# A helical minibinder against a bacterial DUF4340 protein

The starting design is a 94-residue helical minibinder that rests its second and third helices against strands and loops of its target, a bacterial DUF4340 domain-containing protein. All structures and changes in binding described here are computational predictions, unconfirmed by measurement.

Target sequence: MDPVKVVVHYLNGKILKGFTQDFSPNKDRFHLYSAAKPSEDSIEVILNELKALFFVHDFVGNRMYKERKKYMEGEKPQGRKIEVTFADGEMMVGSTLGYDPKRLGFFIFPTDPKGNNMRVFAVNSAVKKTRYL

Starting design: DEDIRIDLDDRDRMFALAERVKRNHPELRMLILEVLSVFYHSIGSPDAPEIYGNLINFLRNILREYADSMSPRVRRFVERLLEAIEEALRRLNQ

Modelled complex:
């Protein structure tokens, strides 16, 4: 099993990269490790301080690849198409299995399956508006 | 005990079963937890039939995508969960 690679975006603009083994969509915190194997050098990450978590294939990505940000005509993703506007004004389009403002957050699956992002967990406290497409 | 009982009316047990997915497969565990979270937050919603259908398709993709890394016990759990949500959808449509 490859370890889970995540890029953590804080509300204050801080970005951390690392690995996690204990993230849960139902828990308000998890641990981020700088190496693929867990060690004593973890950082405790609290979801209410975050904007979003990006679950990625690689930390570097492919700078020459331009990710598609919009659905093609007639495309039917798994889930409901959704547009999310974060409190900082950033907008993201993808699909979700479900949005509920009472949850800590929800997963957004990218429009482009070939991109570097496997999925994004949007933290509800950082979300300003949602719109089903 | 190899007999995995799925009872969607027992929310705490369902989450407990999902949390027990092997620690060396944290991605699968988080995806299963998301399915359960979405399911329980959608009960009684007018959108429930569409949501249940999307969960069913998602679980089918999990069974396909993780076929080579999923233990037999976890596979049975996911299959039983899929069947339970399919039955829940059928009952909504009656």
């Amino acid at each position: 099993m490859d370890p889970v690679k995540v890029v953590v975006h804080y509300l204050n603009g801080k970005i951390l990269k690392g690995f996690t083994q204990d993230f849960s969509p139902n828990k308000d915190r998890f641990h981020l490790y700088s190496a693929a194997k867990p060690s004593e050098d973890s950082i405790e990450v609290i979801l209410n301080e975050l904007k979003a978590l990006f679950f990625v294939h690689d930390f570097v990505g492919n700078r020459m690849y331009k990710e598609r940000k919009k659905y093609m005509e007639g495309e039917k993703p798994q889930g409901r198409k959704i547009e999310v506007t974060f409190a900082d004004g950033e907008m993201m389009v993808g699909s979700t299995l479900g949005y509920d403002p009472k949850r800590l957050g929800f997963f957004i699956f990218p429009t482009d399956p070939k991109g570097n992002n496997m999925r994004v967990f949007a933290v509800n406290s950082a979300v300003k508006k949602t719109r089903y497409l | 005990d190899e007999d995995i009982r799925i009872d969607l009316d027992d929310r705490d047990r369902m989450f407990a079963l999902a949390e027990r997915v092997k620690r060396n497969h944290p991605e699968l565990r988080m995806l299963i937890l998301e399915v359960l979270s979405v399911f329980y937050h959608s009960i009684g919603s007018p959108d429930a039939p569409e949501i249940y259908g999307n969960l069913i398709n998602f679980l089918r993709n999990i069974l396909r995508e993780y076929a080579d890394s999923m233990s037999p016990r976890v596979r049975r759990f996911v299959e039983r969960l899929l069947e339970a949500i399919e039955e829940a959808l059928r009952r909504l449509n009656q």

On helix 2, the binder's Met30 sits against target Val4, Phe23, Phe55 and Phe107, while its Glu27 and Glu34 form salt bridges with target Arg119 and Arg103, respectively. On helix 3, the binder's Leu55 and Phe58 cover target Leu97, and its Asp47 and Glu50 pair with target Arg80.

Mutations always refer to the binder. Each variant is built from and compared with the parent sequence, meaning the best design so far.

## The two contact helices

Leu31Ile/Asp47Glu/Phe58Leu ranks far worse than the starting design. On helix 2, Ile31 only grazes target Arg119, where leucine lay against it. On helix 3, Glu47 keeps the salt bridge to target Arg80, and Leu58 still meets target Leu97 but no longer reaches Phe109. The binder's Pro26, Glu27 and Met30 also lose some packing. A thinner nonpolar interface is a plausible cause, though no single mutation can be blamed.

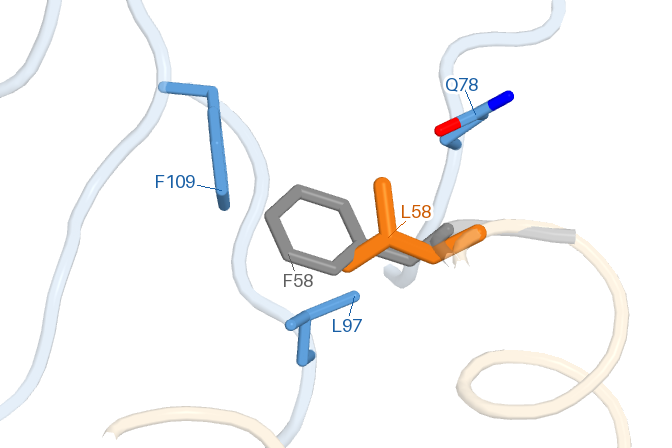
Phe58Leu beside target Gln78, Leu97 and Phe109, with the old side chain gray, the new one orange and target residues blue. Only one of the repeated predictions is pictured each time, with dashes for its possible hydrogen bonds; the text follows the consensus of the predictions, so the two can differ.

Glu34Arg/Asp47Glu/Leu55Glu is predicted to diminish binding greatly. The variant has no reliable docked structure, so we must reason from the parent. Glu34 lies on target Phe107 and pairs with Arg103, which an arginine would tend to repel. Leu55Glu brings a charge to a spot facing the target's nonpolar Leu97. Either could outweigh the conservative change at position 47.

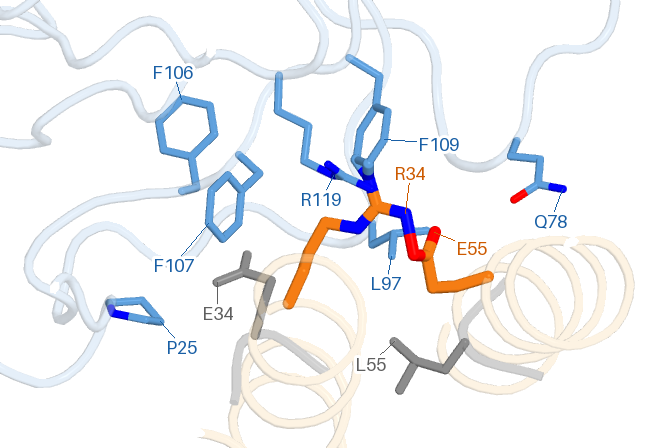
Glu34Arg and Leu55Glu with target Pro25, Leu97, Phe107 and neighboring residues.

Pro26Lys ranks worse. At the start of helix 2, proline touches target Val4 and Gln21, whereas lysine retains only Gln21. The binder's Arg29 gains a hydrogen bond to that glutamine's backbone, but Met30 leaves target Phe107 and Asn61 loses its hydrogen bond to target Gln78. Proline's compact ring suits the first turn of a helix and probably fits beside valine better than a flexible, charged chain.

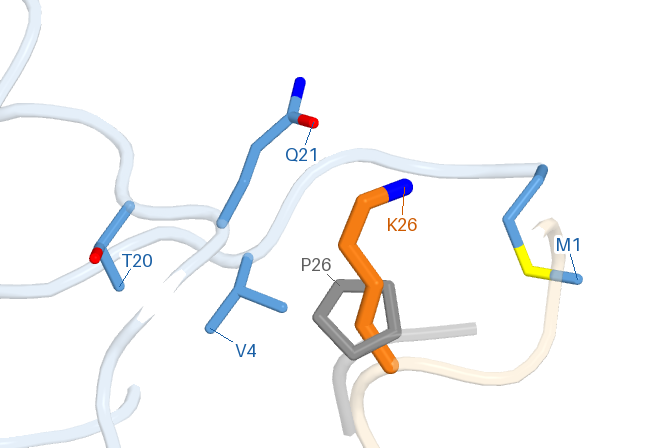
Pro26Lys near target Met1, Val4, Thr20 and Gln21.

Phe15Leu/Glu27Trp/Asn54Asp underperforms the parent in silico. Trp27 spreads over target Val4, Phe55, Met118 and Arg119, but gives up glutamate's salt bridge. Position 15, on helix 1, still just brushes target Asn26, and position 54 stays against target Gly79. Elsewhere, His41 and Phe58 gain packing while Pro26, Met30 and Val38 lose some. The larger side chain may not repay the lost charge pair, although its effect is not isolated.

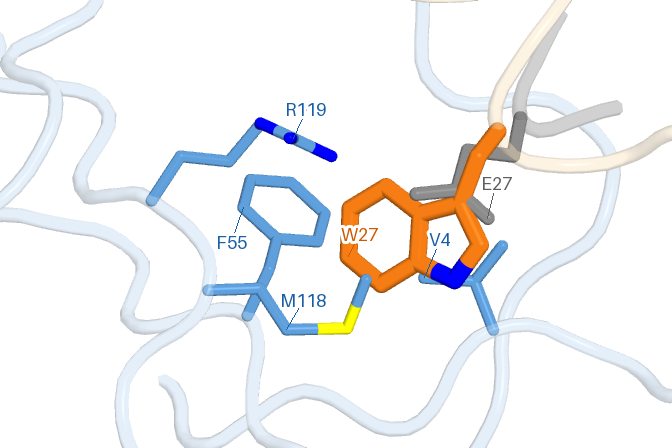
Glu27Trp against target Val4, Phe55, Met118 and Arg119.

Glu27Arg/Glu34Asp/Asn61Tyr scores far below the parent. Its placement on the target is too uncertain to read contacts from. Chemically, Arg27 would set a positive charge against target Arg119, Asp34 shortens the acid that reaches target Arg103, and Tyr61 replaces the small amide bonded to target Gln78. Any of these might contribute.

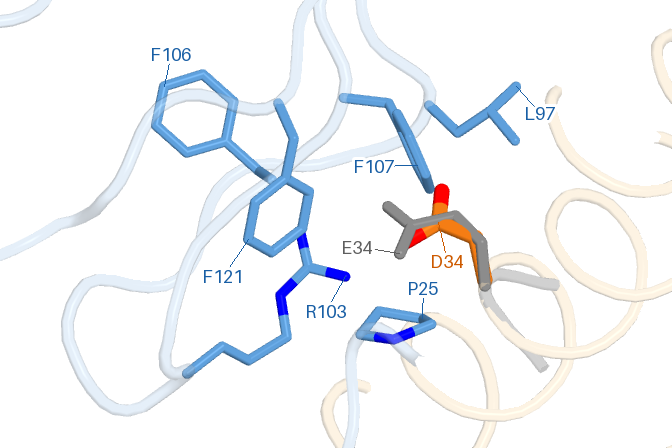
Glu34Asp with target Arg103, Phe107 and surrounding residues.

## The polar flanks and the target's Pro25 loop

Glu50Gln ranks about level with the parent, which is still the starting design. Glutamine continues to lie against target Arg80 but cannot form a salt bridge. This charge appears dispensable, perhaps because the binder's Asp47 pairs with the same arginine. The mutation is not kept.

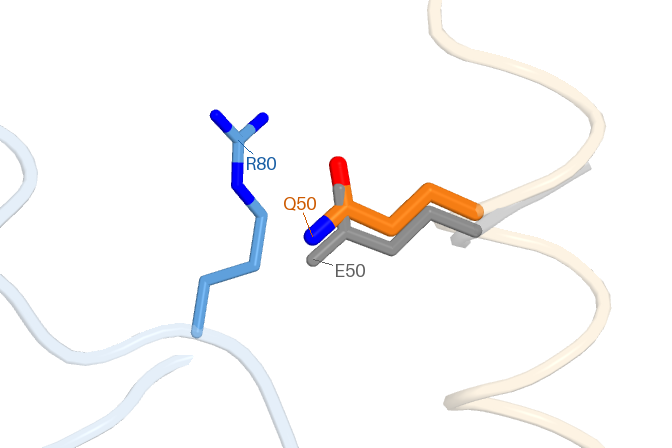
Glu50Gln beside target Arg80.

Leu33Phe is predicted to bind worse. On helix 2, leucine rests on target Pro25, and phenylalanine adds a contact with Ser24. The contacts alone do not explain the decline, though a rigid ring may be awkward to fit against this loop.

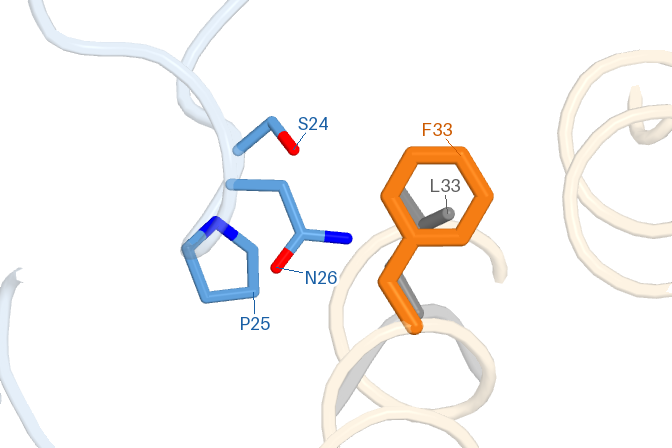
Leu33Phe next to target Ser24, Pro25 and Asn26.

Ser37Asp is predicted to boost binding. Serine, midway along helix 2, forms a hydrogen bond with target Asn26. Aspartate instead lies against target Arg103 and makes a salt bridge, joining the binder's Glu34 on that arginine. The binder's His41 also gains contact with target Lys102. A second acid seems well matched to this basic patch, and the variant becomes the parent sequence.

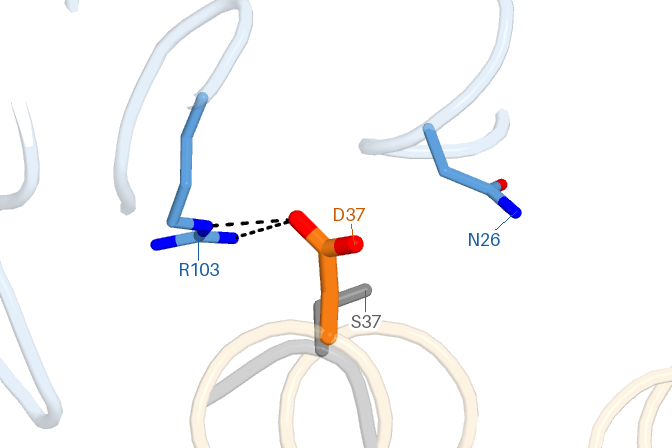
Ser37Asp with target Asn26 and Arg103.

## Helix 2 and its neighbors

His25Ser/Arg29Pro/Glu34Lys ranks far worse than the new parent. No dependable binding arrangement emerges. In the parent, His25, in the loop before helix 2, touches target Met1, and Arg29 forms a hydrogen bond to the backbone of target Gln21. Glu34 both pairs with target Arg103 and accepts a hydrogen bond from the backbone of Phe107. Lysine can fill neither role, and proline at 29 may distort the helix, so several explanations are available.

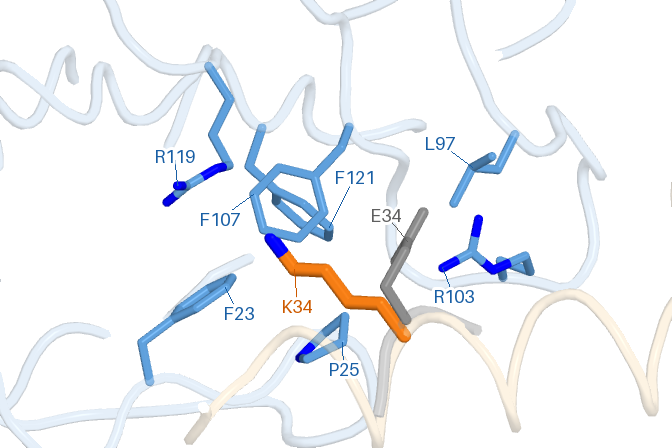
Glu34Lys near target Arg103 and Phe107, with the variant superimposed on the parent's pose.

Asp37Trp greatly underperforms in silico. Tryptophan still lies against target Arg103, but the salt bridge is gone. The binder's Glu34 also loses its hydrogen bond to target Phe107, and His41 leaves target Lys102. Taken with the serine result, this suggests that position 37 benefits from a small acid, while bulk there disturbs neighboring contacts.

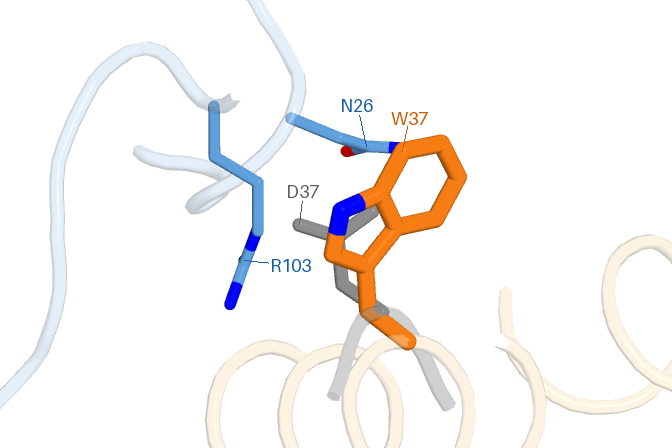
Asp37Trp with target Asn26 and Arg103.

Leu33Ala leaves predicted binding essentially unchanged. Alanine's methyl group still meets target Pro25, so the rest of the leucine apparently adds little. The position seems to tolerate shrinking better than enlargement to phenylalanine. The parent retains Leu33.

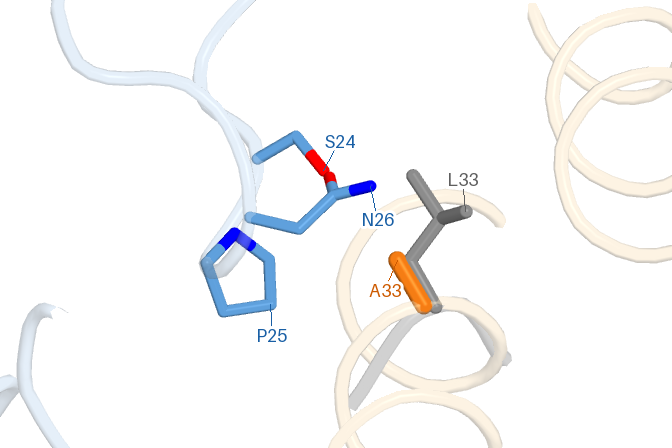
Leu33Ala next to target Ser24, Pro25 and Asn26.

Arg29Glu/Glu34Asn/Ile51Thr is predicted to bind much worse. Glu29 loses the hydrogen bond to target Gln21 and finds no stable partner. Asn34 remains on target Phe107 but makes neither the backbone hydrogen bond nor the salt bridge to Arg103. On helix 3, Thr51 trades a glancing contact with target Leu97 for a hydrogen bond to Arg80. Packing by the binder's Pro26, Glu27 and Met30 also thins. Neutralizing position 34 is a likely contributor, but is not tested separately.

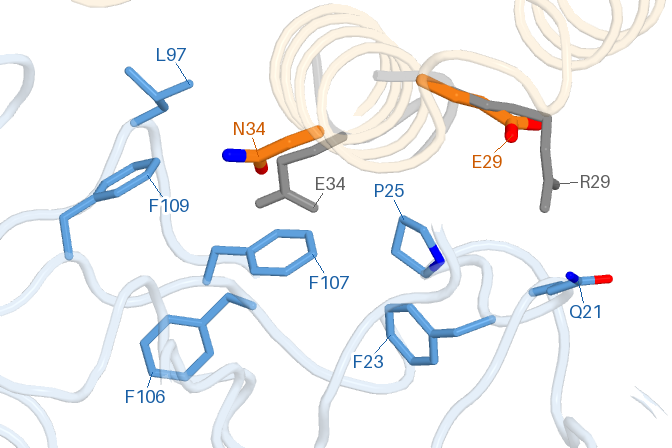
Glu34Asn and Arg29Glu with target Gln21, Phe107 and nearby residues.

With Glu34Asp/Asn54Tyr/Tyr66Leu, the design scores far below the parent. The binder shifts on the target, and its Pro26, Val38 and Glu50 lose packing. Asp34 keeps the salt bridge to target Arg103 and still touches Phe107, but loses the backbone hydrogen bond. Tyr54 gives up asparagine's contact with target Gly79, while position 66, further along helix 3, has no lasting target contact in either form. Glutamate's length may matter as well as its charge, although the other mutations could also cause the shift.

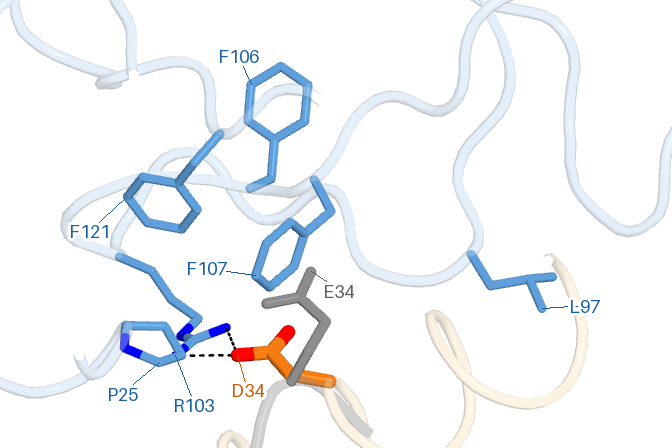
Glu34Asp among target Pro25, Leu97, Arg103, Phe106, Phe107 and Phe121.

## The binder's N-terminal half and the target's Gln21 to Lys27 stretch

Arg29Tyr ranks about the same as the parent. Tyrosine gives up the hydrogen bond to target Gln21 and only skims Gln21, Phe23 and Lys27. The binder's Lys22 now touches target Asp22, close to the like-charged Lys27, and Met30 exchanges target Phe107 for Gln21. On helix 1, Phe15 loses target Asn26 and Glu19 loses its salt bridge to target Lys27. Gains and losses seem to cancel, and the mutation is not adopted.

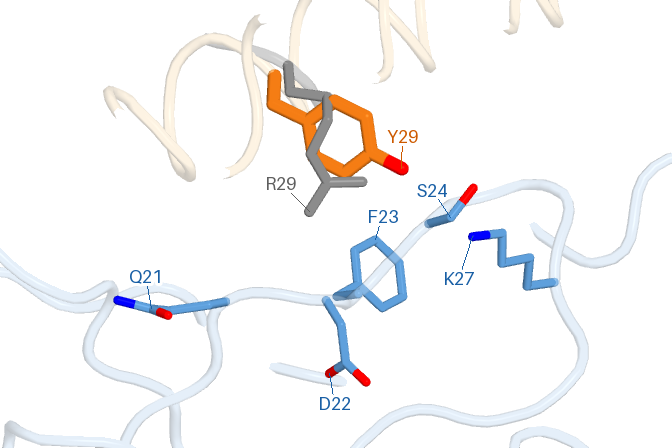
Arg29Tyr beside target Gln21, Asp22, Phe23, Ser24 and Lys27.

Ile4Val makes no appreciable difference in silico. This residue lies in the binder's N-terminal loop, and neither side chain makes a persistent target contact. Removing a methyl group away from the interface would be expected to matter little. The parent is unchanged.

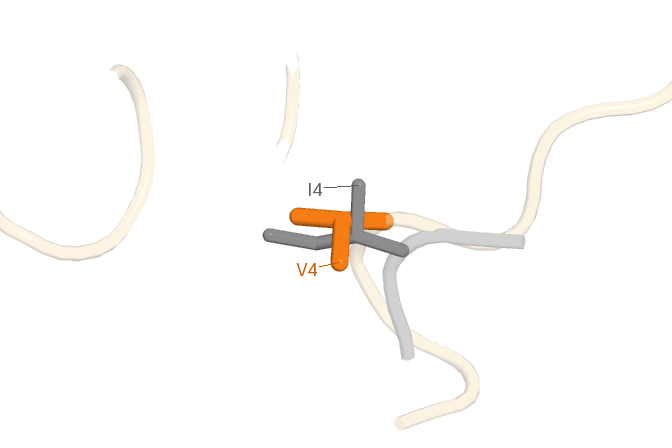
Ile4Val, with no target residue near enough to be drawn.

Lys22Arg/Arg29Tyr/Leu33Ala outperforms the parent in silico. On helix 1, Arg22 lies against target Gln21 and Asp22, where the parent's lysine has no regular partner, although it also approaches the positive Lys27. Tyr29 replaces arginine's backbone hydrogen bond with one to target Lys27 and rests on Ser24. Ala33 stays on target Pro25. The binder's Met30 gains target Thr20 and Gln21 but loses Phe107, Glu34 gains target Pro25, and Asn61 loses packing with target Gln78.

Arg29Tyr and Leu33Ala are each neutral alone, and Lys22Arg is never tested by itself. The gain could therefore come from arginine or from the combination, perhaps because alanine leaves room for the target loop to settle against tyrosine. All three mutations are carried forward.

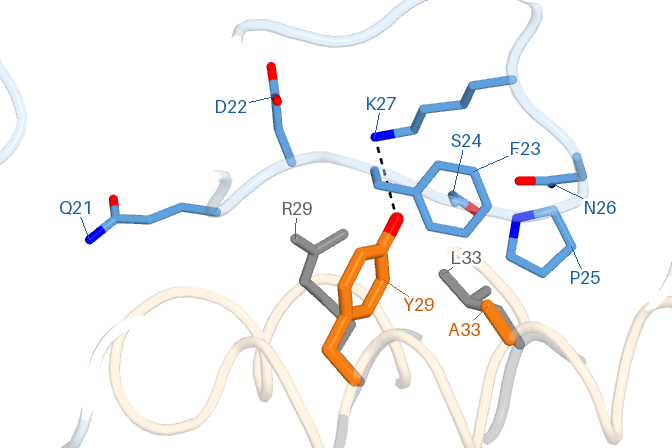
Arg29Tyr and Leu33Ala along the target stretch from Gln21 to Lys27.

## What the target asks of a binder

The best design carries Lys22Arg/Arg29Tyr/Leu33Ala/Ser37Asp. It ranks far better than the starting design, and its interface is predicted with confidence.

Final design: DEDIRIDLDDRDRMFALAERVRRNHPELYMLIAEVLDVFYHSIGSPDAPEIYGNLINFLRNILREYADSMSPRVRRFVERLLEAIEEALRRLNQ

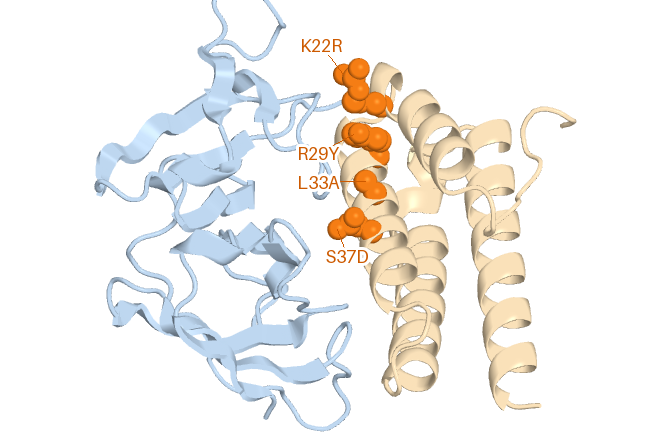
The final complex, with the target pale blue, the binder pale orange and side chains that differ from the start as orange spheres.

The predictions favor acids facing the target's Arg103. The clearest case is binder Asp37, whose benefit is seen in isolation. Glu34 also appears central, reaching both that arginine and the backbone of target Phe107: every variant replacing it ranks far worse, though each carries other mutations. Keeping Glu27 opposite target Arg119 is favored with the same caveat. At target Arg80, the charge of binder Glu50 seems optional while Asp47 is present.

Nonpolar contacts complete the modelled interface. The binder's Pro26 and Met30 cover the patch around target Val4, Leu31 lies along target Arg119, and Val38, Leu55 and Phe58 gather on target Leu97, with Phe58 extending to Phe109. Of these, only proline is supported by a single mutation. Along the target's Gln21 to Lys27 stretch, the predictions favor Arg22, Tyr29 and a small Ala33 as a set.

They argue against large aromatic rings at binder positions 33 and 37 and lysine at 26. More tentatively, they disfavor positive charges facing the target's arginines, a shorter or neutral residue at 34, and charge or reduced packing against target Leu97.